# Substitutions in a nanobody against ribosomal protein L35Ae

The nanobody covered a surface of 50S ribosomal protein L35Ae, from an unclassified Candidatus Bathyarchaeota, made up of strands, a proline-containing loop and a short helical stretch. Nonpolar side chains lay there among charged residues and accessible backbone groups. All structures and binding outcomes described here were computed from models of the complex, and none was measured.

Target sequence: MEAVFIGYRRGPKTQNPREVLIRVRGNPGALIGRKVYWVDPKGRRSVGVIVAKHGCGDVWRARFKRPPPPQLIGSMLQIA

Starting nanobody: QVQLVESGGGLVQAGGSLRLSCAASGSISSIYWMGWYRQAPGKERELVAAINVRGGPTYYADSVKGRFTISRDNAKNTVYLQMNSLKPEDTAVYYCAAIDYRTARRYWGQGTQVTVSS

In silico complex, binder last:
Amino acid sequence: MEAVFIGYRRGPKTQNPREVLIRVRGNPGALIGRKVYWVDPKGRRSVGVIVAKHGCGDVWRARFKRPPPPQLIGSMLQIA
Amino acid sequence: QVQLVESGGGLVQAGGSLRLSCAASGSISSIYWMGWYRQAPGKERELVAAINVRGGPTYYADSVKGRFTISRDNAKNTVYLQMNSLKPEDTAVYYCAAIDYRTARRYWGQGTQVTVSS
Repeated sequence: MEAVFIGYRRGPKTQNPREVLIRVRGNPGALIGRKVYWVDPKGRRSVGVIVAKHGCGDVWRARFKRPPPPQLIGSMLQIA
Repeated sequence: QVQLVESGGGLVQAGGSLRLSCAASGSISSIYWMGWYRQAPGKERELVAAINVRGGPTYYADSVKGRFTISRDNAKNTVYLQMNSLKPEDTAVYYCAAIDYRTARRYWGQGTQVTVSS
């Protein structure tokens, strides 16, 4: 299952690791707790987890220890 | 199986330009990054530039920013590296690379020599 990395969640005073916004097409069931990962240009994987739905549409929040950089906005992520 | 075929290397005078090409074929549906590494004698292979072949984001090493441009021809599964304002320190074997986003496996071309004389 694939998602599109569309940006970052804003929270300048949060104590959370950085959360990102992903778009998932179709009508998937529950995604909270699913793993999601991105691959950098050097071939390294970074794994995150889907933590919440974001709004009413097809956007979800994922938490990464090492989030994708802004240059990857628009790129695909793999949902495990 | 992914095959990468490079072309466009050669000898050029400092300040000159070259354009490298890399055509990808085979099982390329999950290839997400394509780009160029280089290896100078006695040095480790380093990432020079990469392009995300689905969305178009690019990365450049600091040493080549503003001088090199990576681009992609969507119809031909080919990436290009336009190298301008070449310097002797750009002399290296340039390798095309492709990265599968599902497995993180990296595929390599055979390499093409770029030599910049002063």

Residues are numbered sequentially along each chain, without an antibody scheme. At the start, binder W33 in CDR1 hydrogen-bonded to the backbone of target V39 and lay against D40, P41 and L72. From CDR2, P57 and Y59 together covered target P41, Q71 and L72, while R54 formed a salt bridge with target E2. CDR3 reached the target's P41 loop through I99 and R106, and target E2, V39 and Q78 through Y101.

## Round 1: Y32M/A104Y/R106Y

Y32M/A104Y/R106Y ranked lower than the starting nanobody, which remained the working design. Binder Y32 had rested on target M76, A104 had grazed V39, G43 and R45, and R106 had hydrogen-bonded to the K42 backbone. The variant could not be placed reliably, so crowding by the new CDR3 tyrosines and loss of the arginine's bond were only possible explanations.

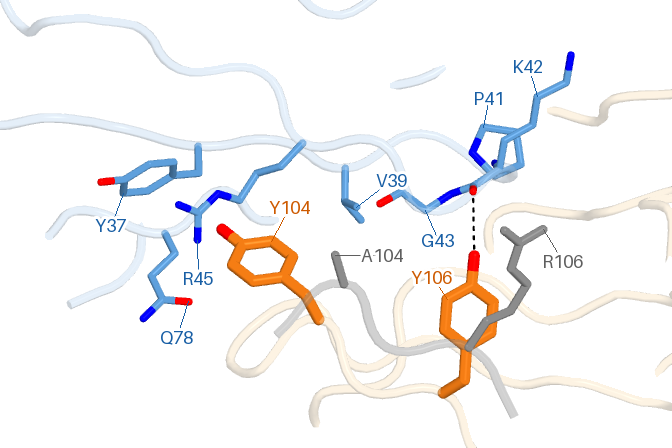
A104Y and R106Y near target V39, K42, G43 and R45, with old side chains in gray, new ones in orange and target residues in blue. Only one of the repeated predictions is pictured each time, with dashes for its possible hydrogen bonds; the discussion ignores those that don't recur across predictions.

## Round 2: Y32M/G55A/P57L

Y32M/G55A/P57L ranked far higher and became the working design. In CDR1, M32 reached target S75 as well as M76. In CDR2, A55 settled against target L72, where glycine had only brushed G74, and L57 retained the proline's contacts with Q71 and L72. Elsewhere, binder N52 met target L72, binder R54 bonded to the G74 backbone, and binder R102 reached Q78. Fuller coverage of the target from L72 to M76 probably helped, although no single substitution could be credited.

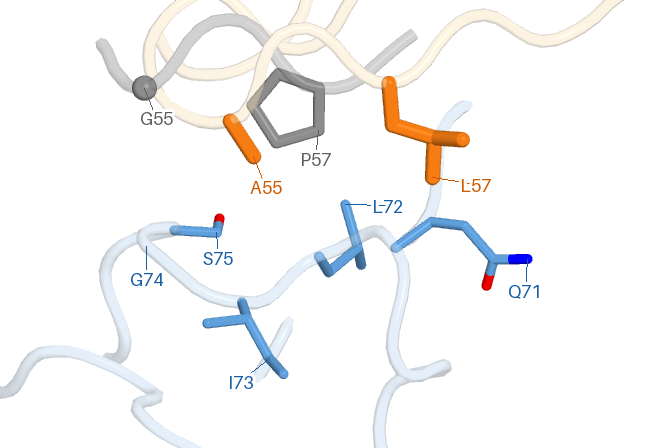
P57L and G55A beside the target stretch from Q71 to S75.

## Round 3: A55G/L57F/Y59H

The CDR2 substitutions A55G/L57F/Y59H left the ranking essentially unchanged and were not kept. Without its methyl group, binder position 55 lost target L72. F57 touched target Q71 but no longer L72, and H59 took over the tyrosine's contact with P41. A new hydrogen bond from binder W33 to the target D40 backbone may have offset the lost packing.

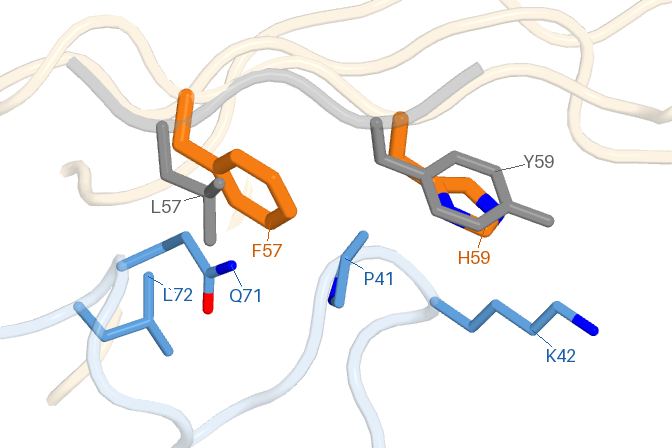
L57F and Y59H with target P41, K42, Q71 and L72.

## Round 4: W33Q

With W33Q in CDR1, the nanobody ranked far lower, and tryptophan was retained. The indole had combined a hydrogen bond to the target V39 backbone with broad contact across D40, P41 and L72. Glutamine can also donate a hydrogen bond, but it lacks the large, flat ring that probably suited the nonpolar proline and leucine. No dependable binding arrangement emerged for the variant.

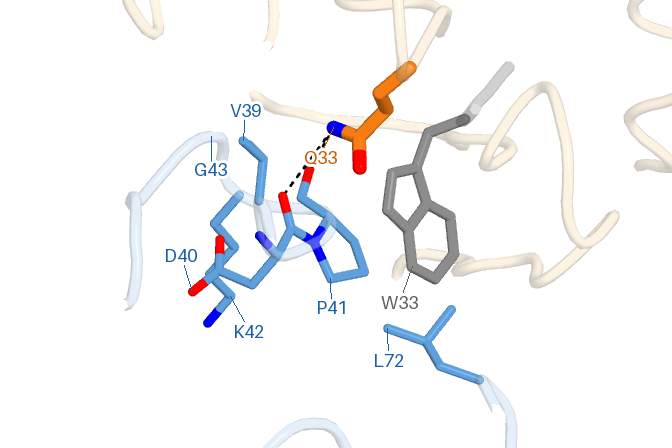
W33Q among target V39, D40, P41 and L72.

## Round 5: L57R/R102G/A104T

L57R/R102G/A104T ranked far below the working design and was discarded. Binder L57 had covered target Q71 and L72. In CDR3, R102 had touched target Q78 and formed a salt bridge with E2, while A104 had sat against V39 and R45. Glycine necessarily removed that salt bridge and may have loosened the loop, but the variant's position on the target was uncertain and the three effects could not be separated.

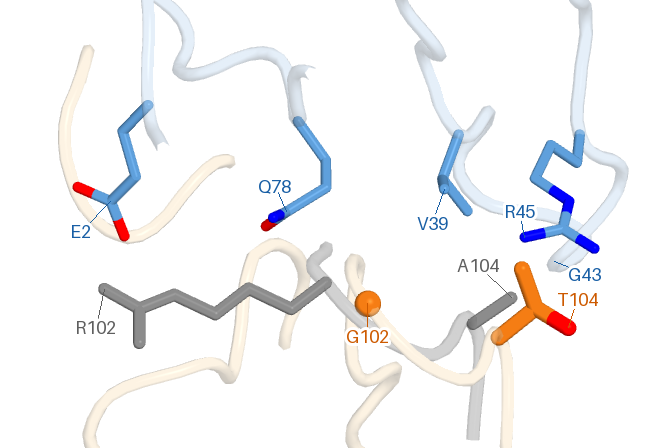
A104T and R102G near target E2, V39, R45 and Q78.

## Round 6: M32F/Y101F/T103L

A lower ranking followed M32F/Y101F/T103L, so the working design stood. Binder F32 kept target S75 but lost M76. Lacking a hydroxyl, F101 gave up the hydrogen bond to target E2, and it also left L77.

New hydrogen bonds joined the backbones of binder F101 and L103 to target Y37 and R45, respectively, and binder W33 to the D40 backbone. However, W33 lost target L72, and binder R54 lost its bond to G74. The losses apparently outweighed the added bonds.

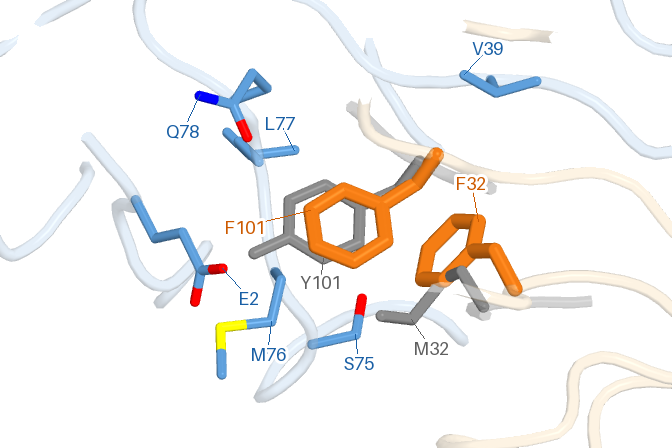
Y101F and M32F with target E2, S75, M76 and L77.

## Round 7: Y59S

Y59S in CDR2 ranked about level with the working design and was not adopted. Serine touched target P41 as tyrosine had, which suggested that the aromatic ring contributed little at this position.

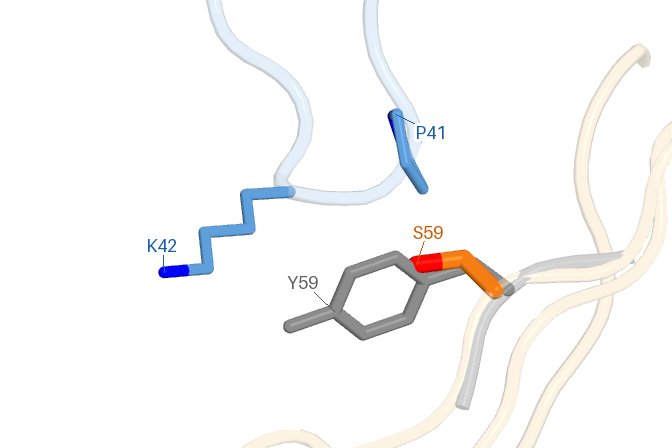
Y59S beside target P41 and K42.

## Round 8: W33M

The CDR1 substitution W33M ranked far lower and was dropped, with no trustworthy model of its complex. Methionine is nonpolar, but it is flexible and cannot donate the indole's hydrogen bond to the target V39 backbone. Taken with W33Q, this suggested that the site beside target D40, P41 and L72 called for a broad ring and a donor in the same side chain.

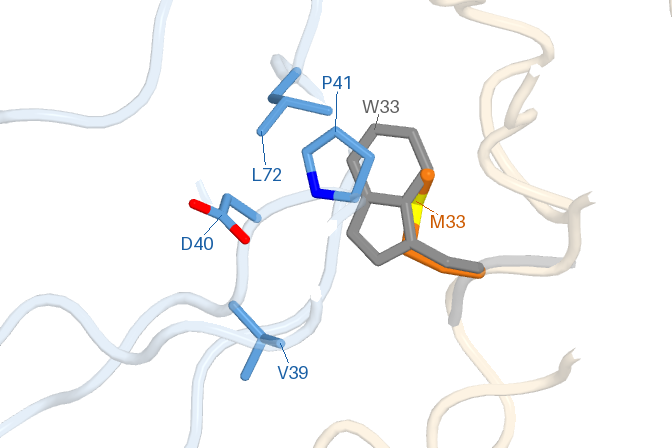
W33M, with the variant laid onto the earlier design's pose, near target V39, D40, P41 and L72.

## Round 9: I99F/D100P/Y101Q

Changing three consecutive CDR3 residues, I99F/D100P/Y101Q, sent the ranking far lower, and none was kept. Binder I99 had contacted target G43, and D100 had only skimmed V39. Y101 had hydrogen-bonded to target E2 while lying along M76 and L77. The variant's placement was unresolved, leaving extra bulk at 99, a proline-constrained backbone and loss of the ring at 101 all as plausible causes.

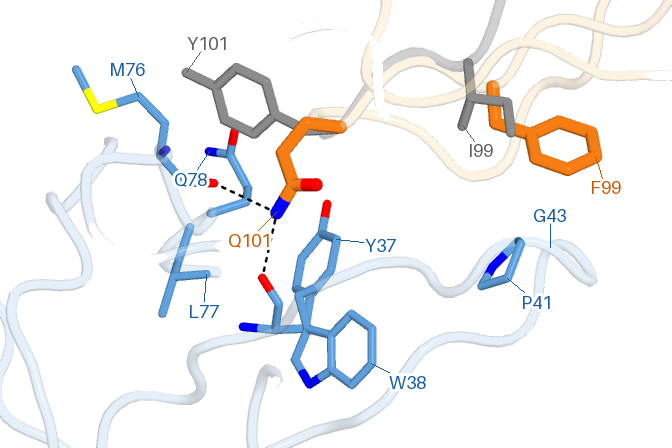
Y101Q and I99F with target P41, G43, M76 and L77.

## Round 10: M32Y/R54S/A55G

M32Y/R54S/A55G ranked far lower and was set aside. The restored binder Y32 exchanged target M76 for V39 and hydrogen-bonded to S75. Neither S54 nor G55 held a lasting contact, whereas R54 had spanned target G74 to M76 and A55 had met L72. Binder R102 and A104 also lost their packing against target Q78 and R45. Because A55G had been tolerated in round 3, the other two substitutions, or the combination, seemed the likelier cause.

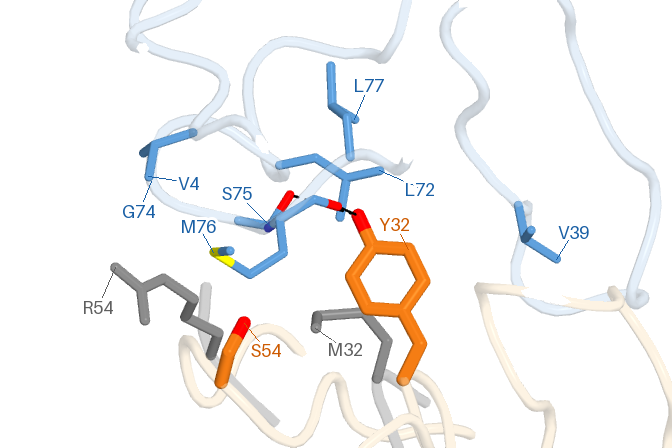
M32Y and R54S near target V39, G74, S75 and M76.

## Round 11: A50T/A55M/Y101I

The ranking held roughly steady with A50T/A55M/Y101I, which was not carried forward. In CDR2, T50 firmed up a marginal contact with target P41, and M55 lay on S75 instead of L72. In CDR3, I101 lost target E2 and L77 but kept M76 and bonded through its backbone to Y37. Binder M32, L47 and N52 lost target S75, P41 and L72, respectively. Gains and losses may have balanced, and tyrosine at 101 was replaceable in this combination.

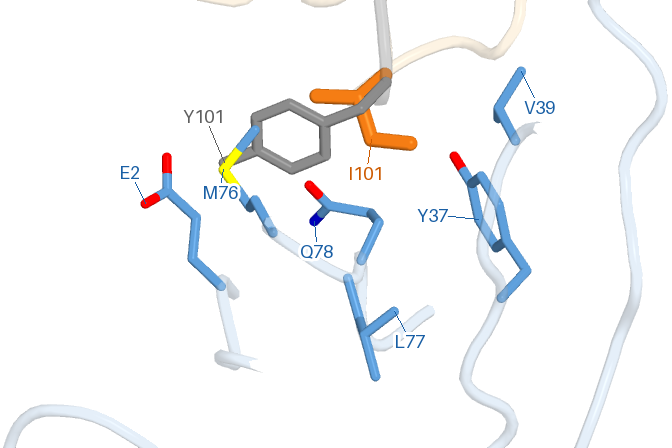
Y101I among target E2, Y37, M76 and L77.

## Round 12: R54W

R54W in CDR2 ranked lower, and arginine stayed. It had stretched along target G74, S75 and M76 and hydrogen-bonded to the G74 backbone, while tryptophan reached only M76. A long, flexible donor probably followed this strand better than a rigid ring, even though binder W33 gained a bond to the target D40 backbone in the variant.

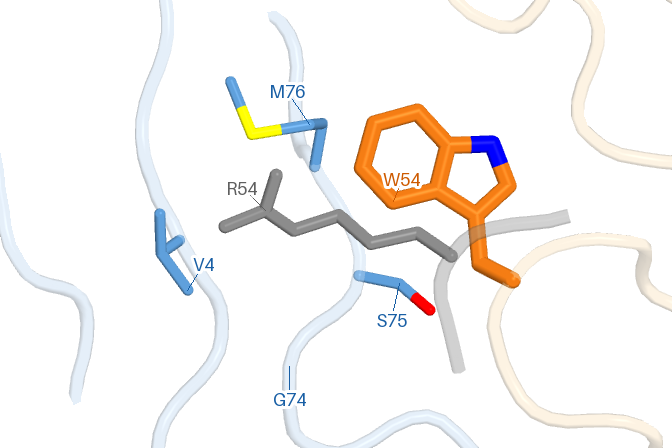
R54W beside target G74, S75 and M76.

## Round 13: L57G

L57G in CDR2 ranked higher and was taken into the working design. Leucine had leaned on target Q71 and L72, whereas glycine scarcely reached Q71, and binder A55 gained contact with target S75. The contacts alone did not readily explain the improvement. Removing the side chain or freeing the backbone may have let CDR2 settle more favorably.

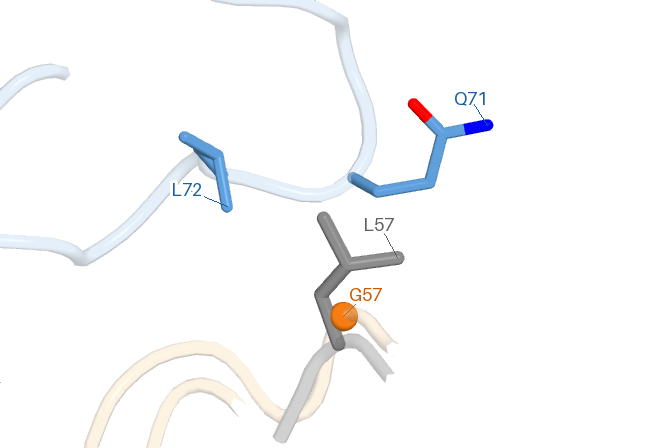
L57G next to target Q71 and L72.

## Round 14: A104H

A104H in CDR3 ranked below the updated working design and was not retained. Histidine contacted target R45 as alanine had, while binder N52 lost target L72. The larger ring found no new partner and may have shifted the nanobody unfavorably.

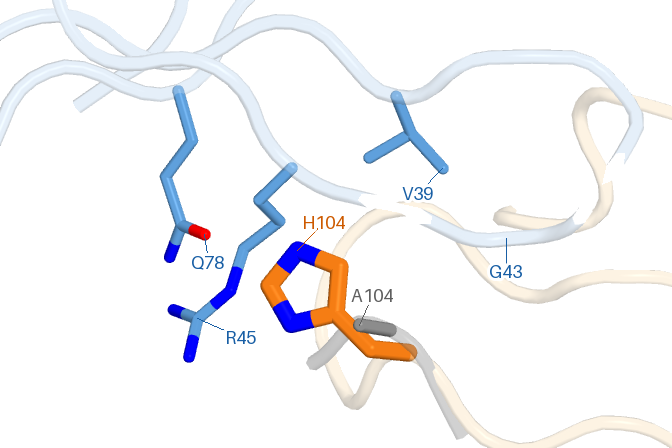
A104H with target V39, G43, R45 and Q78.

## Round 15: I99T

The nanobody ranked far lower with I99T in CDR3, so isoleucine remained. Threonine replaced packing against target G43 with a hydrogen bond to the P41 backbone. Binder A50 and R106 gained packing on target P41 and K42, and binder N52 bonded to S75. Meanwhile, framework L47 lost target P41, and binder N52 and A55 both lost L72. The smaller, polar residue appeared to rearrange the interface at the expense of useful nonpolar contact.

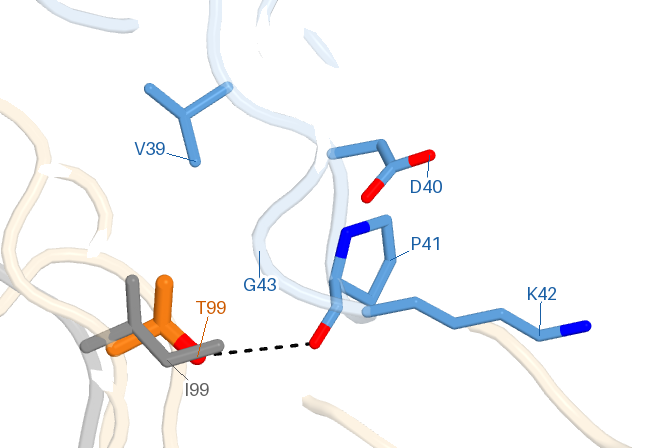
I99T beside the target segment from V39 to G43.

## Round 16: A55S

With A55S in CDR2, the variant ranked higher and replaced the working design. Alanine had touched target L72 and S75. Serine kept L72 and added a hydrogen bond to the Q71 backbone, and binder I99 gained target P41. Binder N52 lost L72, and binder R106 lost its bond to the target K42 backbone. The small hydroxyl probably helped by engaging the helical backbone with little added bulk.

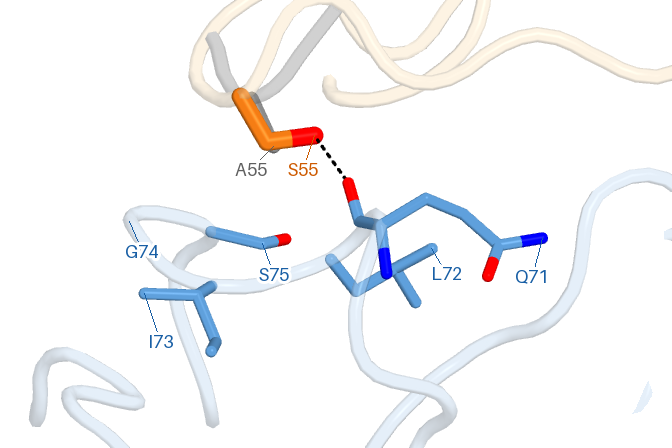
A55S near target Q71, L72 and S75.

## Round 17: R105E

R105E in CDR3 made no appreciable difference to the ranking and was left out. Neither side chain held a steady contact with the target, which probably explained why the charge reversal was tolerated.

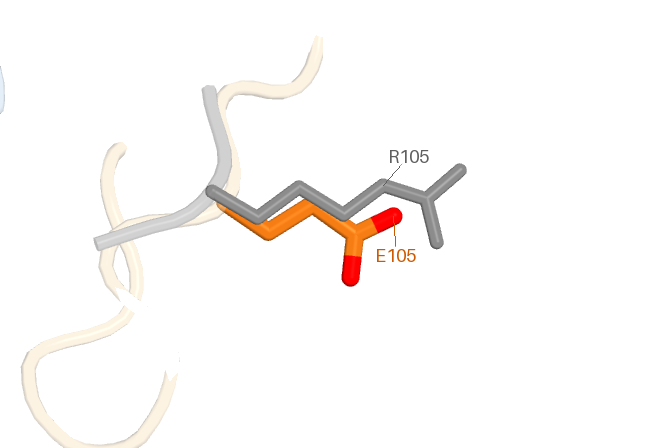
R105E, with no target residue close enough to be drawn.

## The resulting nanobody: Y32M/G55S/P57G

The best design overall arose through rounds 2, 13 and 16. It ranked far higher than the start in predicted binding, and its interface was modeled with moderate confidence.

Final sequence: QVQLVESGGGLVQAGGSLRLSCAASGSISSIMWMGWYRQAPGKERELVAAINVRSGGTYYADSVKGRFTISRDNAKNTVYLQMNSLKPEDTAVYYCAAIDYRTARRYWGQGTQVTVSS

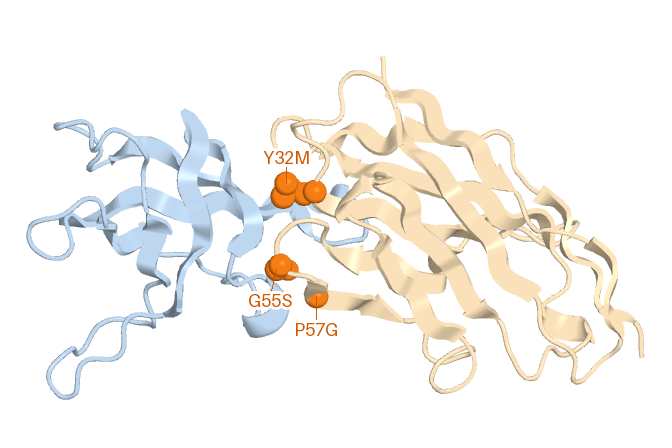
The whole final complex, with the target in pale blue, the binder in pale orange and side chains that differ from the start as orange spheres.

## What the predictions favored

The predictions favored a binder that held both the target's V39 to G43 segment and its Q71 to Q78 stretch. Single substitutions gave the clearest support to tryptophan at binder position 33, which paired backbone hydrogen bonding with packing on target P41 and L72, and to nonpolar isoleucine at 99, against P41 to G43. In CDR2, arginine was preferred to tryptophan at 54, serine to alanine at 55, and glycine to leucine at 57. Alanine suited 104 better than histidine.

Binder M32 on target M76, Y101 at E2 and R102 at Q78 also lined the interface, although they were tested only in combinations. Binder positions 59 and 105 tolerated the single changes tried.

The changes to avoid were replacing binder W33, making 99 small and polar, and placing bulky rings at 54 or 104. An added hydrogen bond accompanied better predicted binding at 55, where packing on target L72 survived, but did not rescue I99T, where that packing was disturbed.